# Side-chain swaps in a minibinder against a bacterial monooxygenase

The site on this bacterial monooxygenase posed a mixed chemical problem: a loop of amide and acidic residues lay beside a hydrophobic helical patch bordered by charges. A binder had to cover the nonpolar surface while compensating polar groups for the water it displaced.

Target sequence: MITVIVNFKLPHGMSYEEIISKFEKTVQKWSDNQDLIRKNYLIDLDRGIAGGVYLWKEKMHAEIWLGAEFRKMVKDNYGEEPTFQFFETPIVVDNITGDISKE

Starting 92-residue minibinder: SALSKLQEILEAGEEAESEDEKEALIEEATALMDSGELSDEEVEELIEEARRRLEAAEERVERGEAGSAAAKLYNLIAGRLEKILAERRASQ

Backbone model:
């Protein structure tokens, strides 16, 4: 399992509601994605930062889905290039579902 | 029929080279999958076909022989059909 932390700056004056509206347009796509285990959408209005935490089955999946098209989409919607941090994820504990996943 | 139109989309996906072509195919496929016109057997048939095409498309990406547009298309179609089938069975 691979975790990717994605961050990007929000344009000045973009409201919380506009950000949520843009996020909601992507929810069904990520929900349908068989390679994606989980996505947490992230907002920090005080710092003007948004992003996502993505948990992937394999690194290749993250590379396919978080590539040039993804970077273009983020830049087109928010005006800024995203940043990426990749982490191997040997253990996941999910107290909402009650699942523990180990590699 | 919704089945034959989805089969045509899966075939067209093999020739999709741009993200714009993939997005158009996904949009059309989503409307058909959400229409409610597919039987459970037709959904299962399409899942099997989409997964077979996905595996082949991913291998081409790994070998550097293709971009990822086809793999993304087949992944999303299979994933949505799986959810549709699971939802139908949970409500029975």
């Amino acid at each position: 399992m691979i975790t990717v932390i994605v961050n990007f700056k929000l344009p000045h004056g973009m409201s919380y509601e506009e950000i949520i509206s843009k996020f909601e347009k992507t929810v069904q796509k990520w929900s349908d994605n068989q390679d994606l285990i989980r996505k947490n959408y992230l907002i920090d209005l005080d710092r003007g930062i948004a992003g996502g935490v993505y948990l992937w089955k394999e690194k290749m999946h993250a590379e396919i889905w978080l590539g040039a098209e993804f970077r273009k989409m983020v830049k087109d919607n928010y005006g800024e290039e995203p940043t990426f941090q990749f982490f191997e994820t040997p253990i996941v504990v999910d107290n909402i579902t009650g699942d523990i996943s180990k590699e | 029929s919704a089945l034959s139109k989805l089969q045509e989309i899966l075939e067209a996906g093999e020739e999709a080279e741009s993200e714009d072509e993939k997005e158009a195919l996904i949009e059309e496929a989503t409307a058909l999958m959400d229409s409610g016109e597919l039987s459970d057997e037709e959904v299962e048939e399409l899942i099997e076909e989409a997964r077979r095409r996905l595996e082949a498309a991913e291998e081409r990406v790994e070998r550097g022989e293709a971009g990822s547009a086809a793999a993304k298309l087949y992944n999303l179609i299979a994933g949505r059909l799986e959810k549709i089938l699971a939802e139908r069975r949970a409500s029975q």

All structures, and all judgments of whether binding rose, fell or held, were computed rather than measured. Each trial was compared with the baseline, the best design up to that point.

## 1. L54K

L54K was predicted to be beneficial and entered the baseline. In binder helix 3, Leu54 had only grazed target Gln34, whereas lysine formed a salt bridge with target Asp35. Binder Asn75 also moved a hydrogen bond from target Asp35 to Asn33. Charge pairing with the acidic loop probably explained the gain.

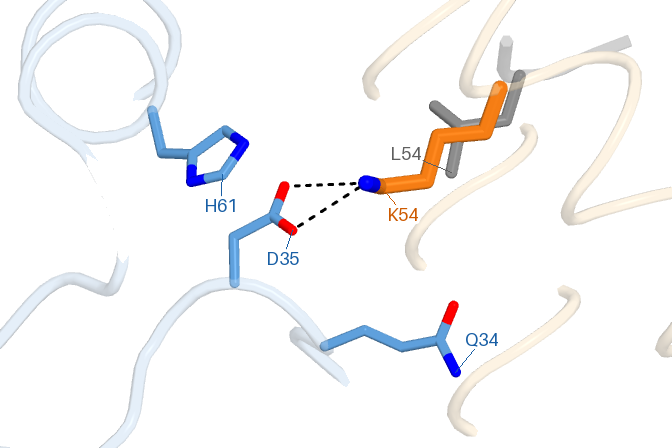
L54K with target Gln34, Asp35 and His61, showing the old side chain in gray, the new one in orange and target residues in blue. The close-ups each come from a single predicted structure, whose polar contacts are dashed; the text counts only contacts that most of the models share.

## 2. A78H

The A78H variant ranked lower. In binder helix 4, histidine rested against target Gln34, which alanine had scarcely reached, but binder Glu82 lost its hydrogen bond to that residue. The added bulk may have displaced a more useful polar contact.

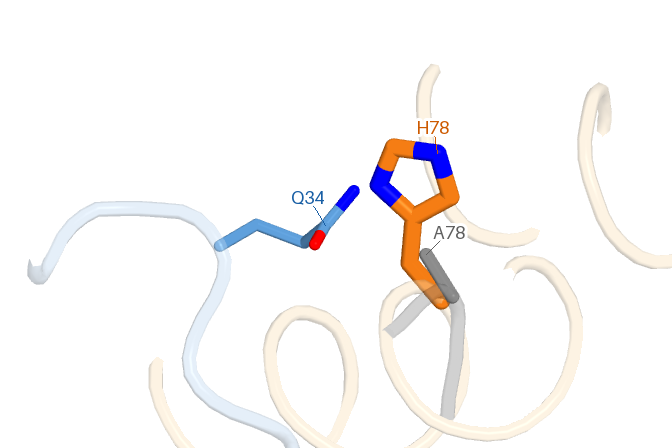
A78H beside target Gln34.

## 3. A69Q and R80H

Together, A69Q and R80H were predicted to be neutral, and neither was kept. In binder helix 4, Gln69 hydrogen-bonded to target Glu69, where alanine had made no lasting contact. Binder His80 preserved arginine's packing against target Asp32 and added a hydrogen bond. The new bonds may only have repaid the cost of shedding water.

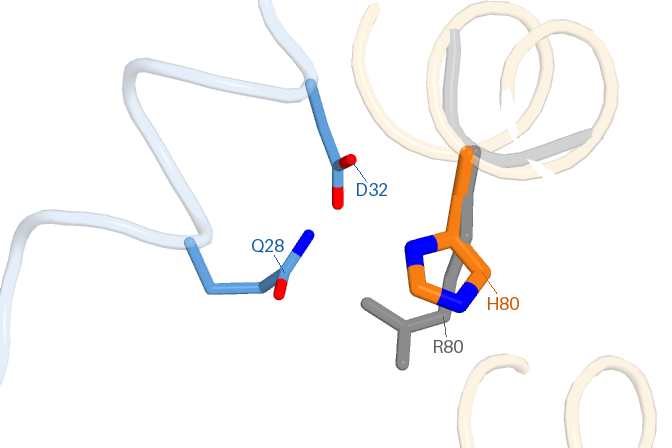
R80H with target Gln28 and Asp32.

## 4. R80A

R80A was expected to reduce affinity sharply. Binder Arg80 had lain against target Asp32, and the alanine variant could not be placed reliably on the target. Since histidine had been tolerated alongside A69Q, the position seemed to need a polar side chain long enough to reach Asp32.

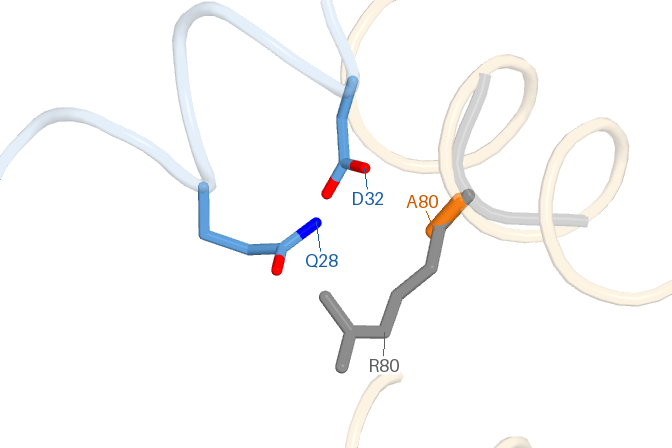
R80A superimposed on the baseline pose, with target Gln28 and Asp32.

## 5. K72F and K83T

Combining K72F with K83T gave a large predicted loss. In binder helix 4, Lys72 had covered target Ile64 and Trp65, while Lys83 had hydrogen-bonded to target Ser31. No dependable binding geometry emerged. A rigid ring may have fitted poorly, or threonine may have been too short, but the effects were not separated.

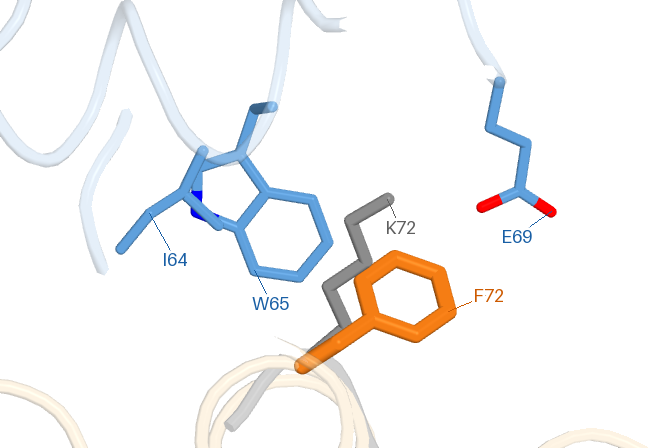
K72F with target Ile64, Trp65 and Glu69.

## 6. N75L

N75L produced a much poorer predicted binder, whose placement was uncertain. From binder helix 4, Asn75 had hydrogen-bonded to target Asn33 and the Gln34 backbone while touching Trp65. Leucine's side chain, similar in size but unable to hydrogen-bond, probably left the loop's polar groups unsatisfied.

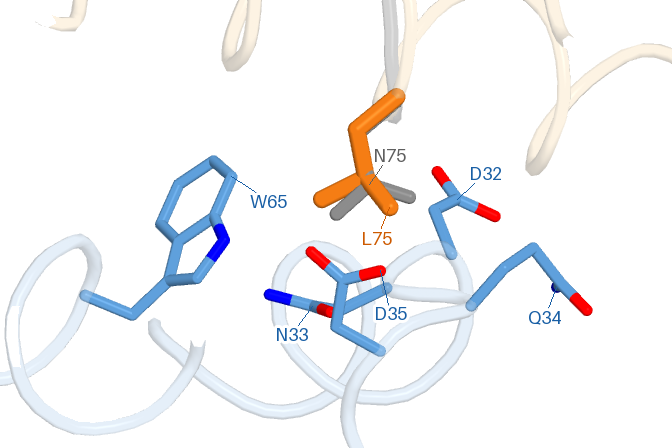
N75L amid target Asp32, Asn33, Gln34, Asp35 and Trp65.

## 7. L76Y

L76Y was predicted to be deleterious. Leu76, in binder helix 4, had nestled against target Lys29, Asp32 and Trp65, but tyrosine merely brushed Asp32. Binder Asn75 and Arg80 also lost packing against target Asn33 and Asp32, respectively. Although polar contacts appeared elsewhere, the ring seemed too bulky for this space.

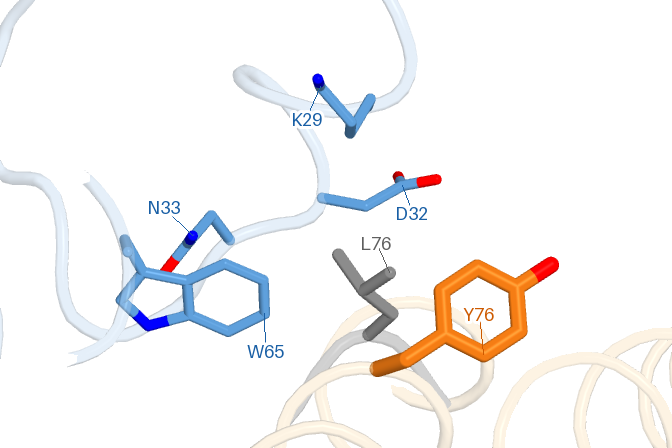
L76Y with target Lys29, Asp32, Asn33 and Trp65.

## 8. K72M and N75S

The pairing of K72M and N75S was expected to enhance affinity, and both swaps were carried forward. Methionine covered target Ile64 and Trp65 as lysine had, without bringing a charge to them. Serine kept the hydrogen bonds to target Asn33 and the Gln34 backbone, adding a bond to Asp35 and a backbone-to-backbone bond with Gln34.

Elsewhere, binder Lys22 formed a salt bridge with target Glu69, and binder Glu58 hydrogen-bonded to target His61, although binder Glu23 approached the like charge of Glu69. A better hydrophobic match, a closer fit to the loop, or both could have accounted for the gain.

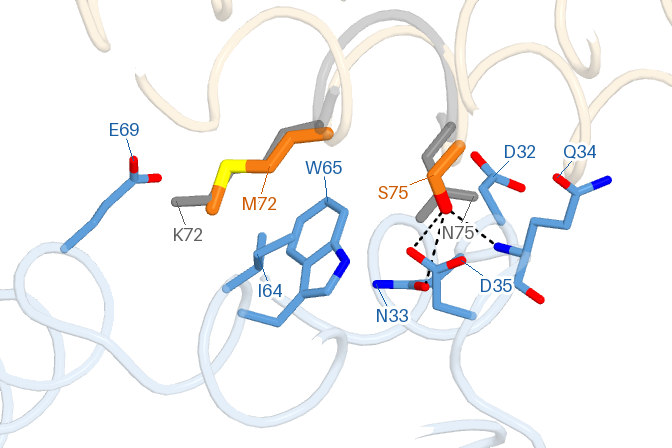
N75S and K72M with target Asp32, Asn33, Gln34, Asp35, Ile64, Trp65 and Glu69.

## 9. K54R and M72Y

With K54R and M72Y, the design ranked far lower and had no trustworthy bound arrangement. Binder Lys54 had touched target Gln34 and paired with Asp35, while binder Met72 had covered target Ile64 and Trp65. Arginine conserved the charge, so suspicion fell on the aromatic ring, as in trial 5, though neither trial isolated it.

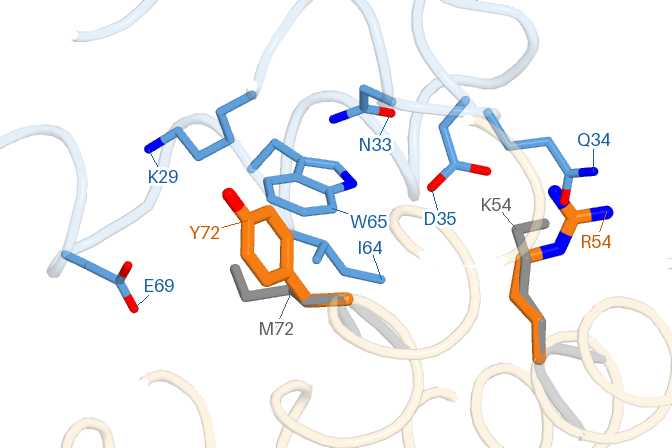
M72Y and K54R superimposed on the baseline pose, with target Lys29, Asn33, Gln34, Asp35, Ile64, Trp65 and Glu69.

## 10. R51H and E82L

A large predicted loss followed R51H and E82L. Arg51, in binder helix 3, had only skimmed target Gln34, whereas Glu82, in binder helix 4, had hydrogen-bonded to it. The variant could not be positioned with confidence. Removing that bond was a plausible cause, although histidine may also have contributed.

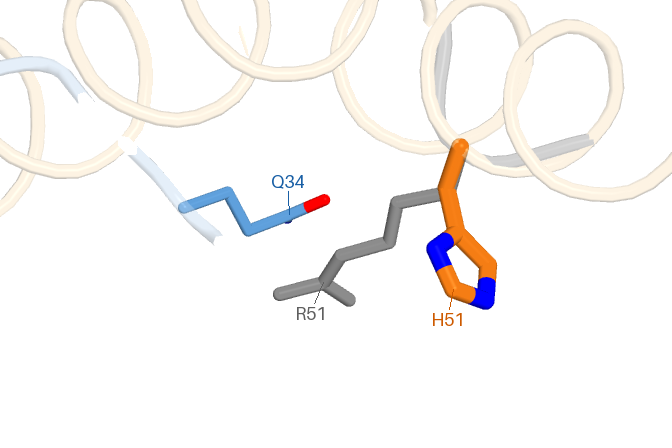
R51H superimposed on the baseline pose, with target Gln34.

## 11. G79Y

G79Y was predicted to be strongly deleterious. Gly79, in binder helix 4, had made marginal contact with target Asp32 and Gln34, and tyrosine pressed against both. Binder Lys83 gained a salt bridge to Asp32, but binder Leu76 lost its packing against target Asp32 and Asn33, and hydrogen bonding between binder Ser75 and Gln34 rearranged. The ring probably wedged the helix away from the loop.

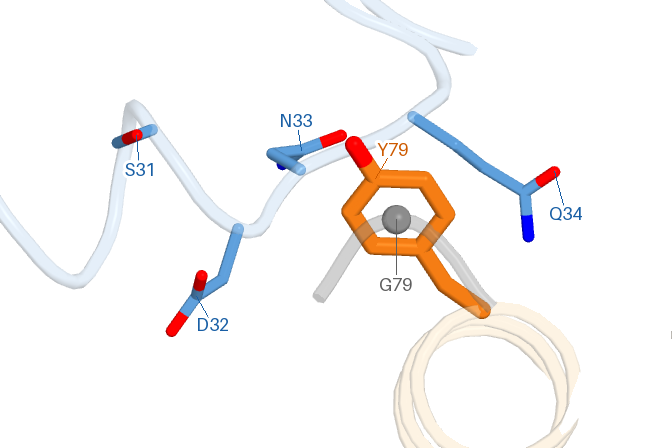
G79Y with target Ser31, Asp32, Asn33 and Gln34.

## 12. E58L

E58L yielded a poorer predicted binder. In binder helix 3, leucine kept the contact with target Met60 and removed a negative charge near target Asp35, but gave up the hydrogen bond to target His61. That bond apparently outweighed both the relief of repulsion and new contacts from binder Lys54 and Val61 to target Gln34 and Met60, respectively.

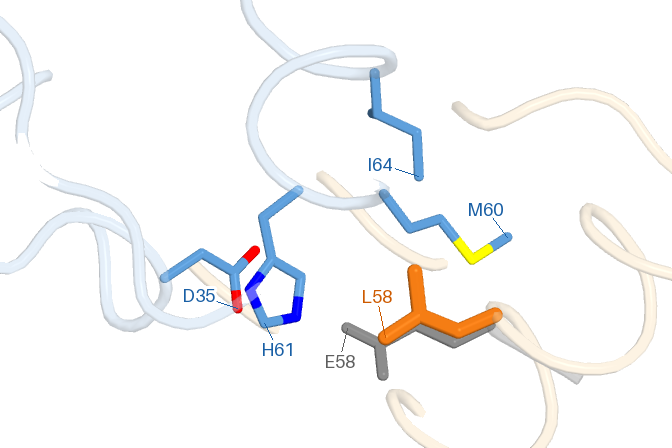
E58L with target Asp35, Met60, His61 and Ile64.

## 13. S75L

S75L was expected to reduce affinity greatly, and the bound orientation was unresolved. Leucine could not reproduce serine's side-chain hydrogen bonds to the target's Asn33–Asp35 loop. Together with trial 6, this suggested a need for a small polar residue here.

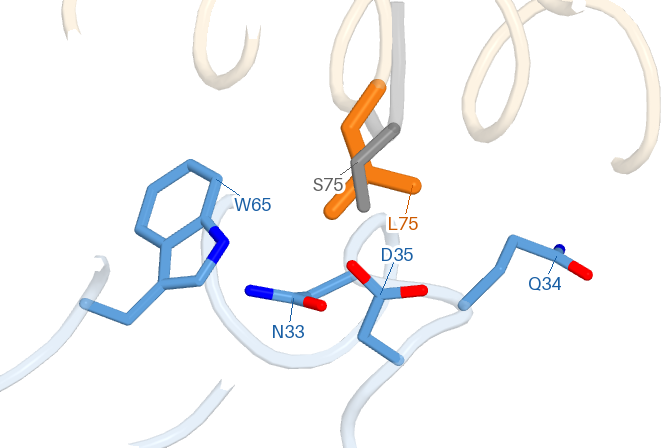
S75L with target Asn33, Gln34, Asp35 and Trp65.

## 14. S68R and E82V

The variant carrying S68R and E82V ranked much lower. In binder helix 4, Arg68 touched target Ile64 as serine had, while Val82 lost the hydrogen bond to target Gln34. Binder Arg51 gained a bond to Gln34, and binder Glu62 neared the like-charged target Glu58. As in trial 10, losing binder Glu82 was a possible cause, but it was never tested alone.

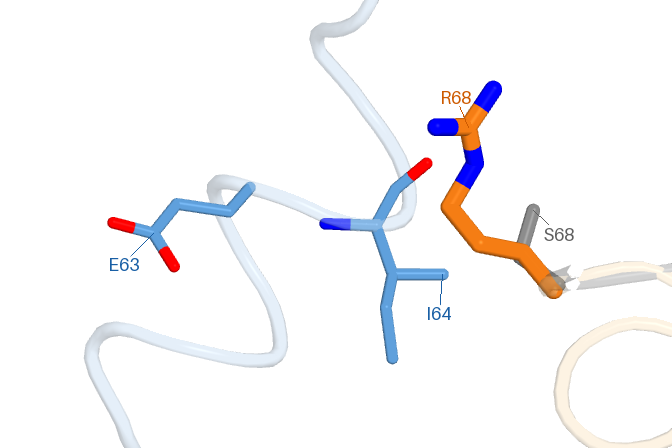
S68R with target Glu63 and Ile64.

## 15. M72I

M72I brought a large predicted loss. Isoleucine still contacted target Ile64 and Trp65, although binder Leu76 lost its packing against target Asn33. These contacts did not explain so large an effect. A branched side chain may have adapted less readily than flexible methionine or lysine.

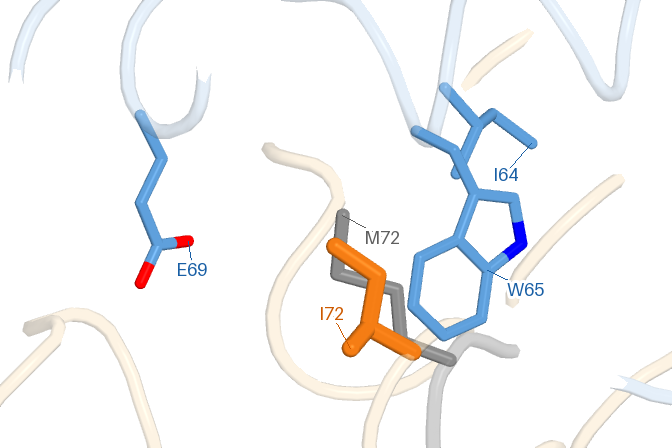
M72I with target Ile64, Trp65 and Glu69.

## 16. G79R

G79R gave a far poorer predicted binder. Unlike glycine, arginine lay across target Asp32, Asn33 and Gln34. Binder Lys83 gained a salt bridge to Asp32, but binder Leu76 lost its packing against Asn33. The similar outcome with chemically different tyrosine pointed to a lack of room.

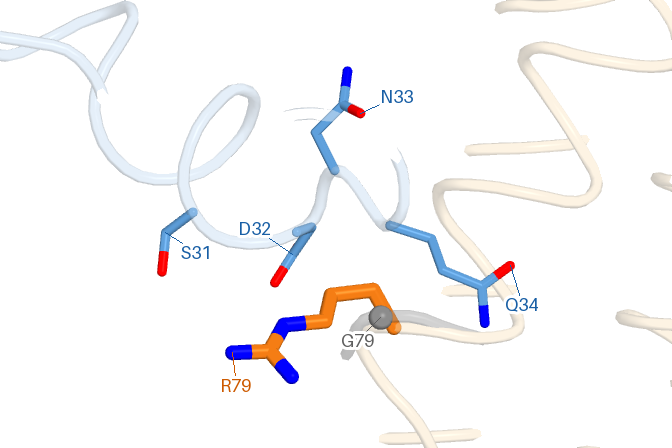
G79R with target Ser31, Asp32, Asn33 and Gln34.

## 17. R51N

R51N was a predicted gain and was retained. Asparagine hydrogen-bonded to target Gln34, which arginine had hardly contacted, and binder Lys54 gained a hydrogen bond to the same residue. The shorter amide probably matched the distance to Gln34 better.

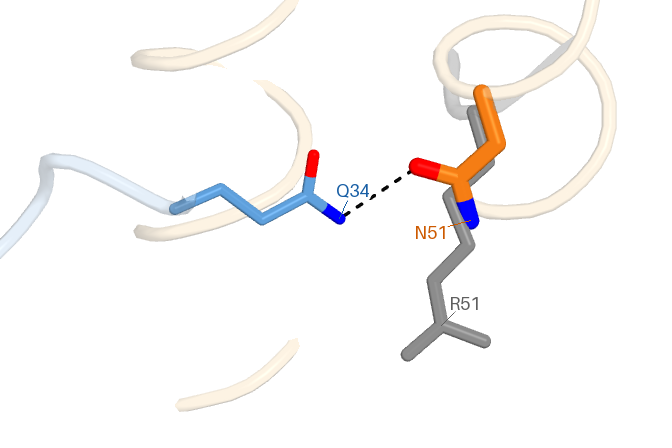
R51N beside target Gln34.

## The best design and the target's preferences

The best design combined R51N, L54K, K72M and N75S. It ranked far higher than the starting design, with a confidently predicted interface.

Final sequence: SALSKLQEILEAGEEAESEDEKEALIEEATALMDSGELSDEEVEELIEEANRRKEAAEERVERGEAGSAAAMLYSLIAGRLEKILAERRASQ

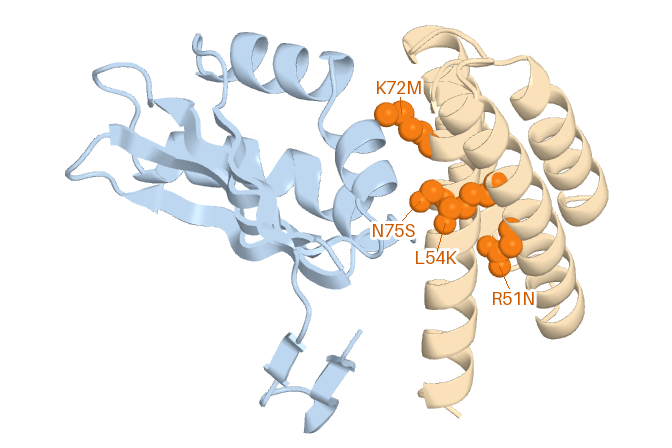
The final complex, with the target in pale blue, the binder in pale orange and side chains that differ from the start as orange spheres.

At the target's Asn33–Asp35 loop, the predictions favored polar partners on the binder: asparagine at 51, lysine at 54, a small hydrogen-bonding residue such as serine at 75, and probably glutamate at 82. Over target Ile64 and Trp65, they favored a flexible, unbranched chain such as methionine at binder position 72, with leucine alongside at 76. At the edges, they supported keeping binder Glu58 for target His61 and a sizeable polar residue at binder position 80 for target Asp32. The case for binder Lys83 at target Ser31 was less direct.

The predictions disfavored leucine at binder positions 58 and 75, alanine at 80, isoleucine and possibly aromatic rings at 72, and extra bulk at 76, 78 and especially 79, where glycine appeared to let the helix sit close to the loop.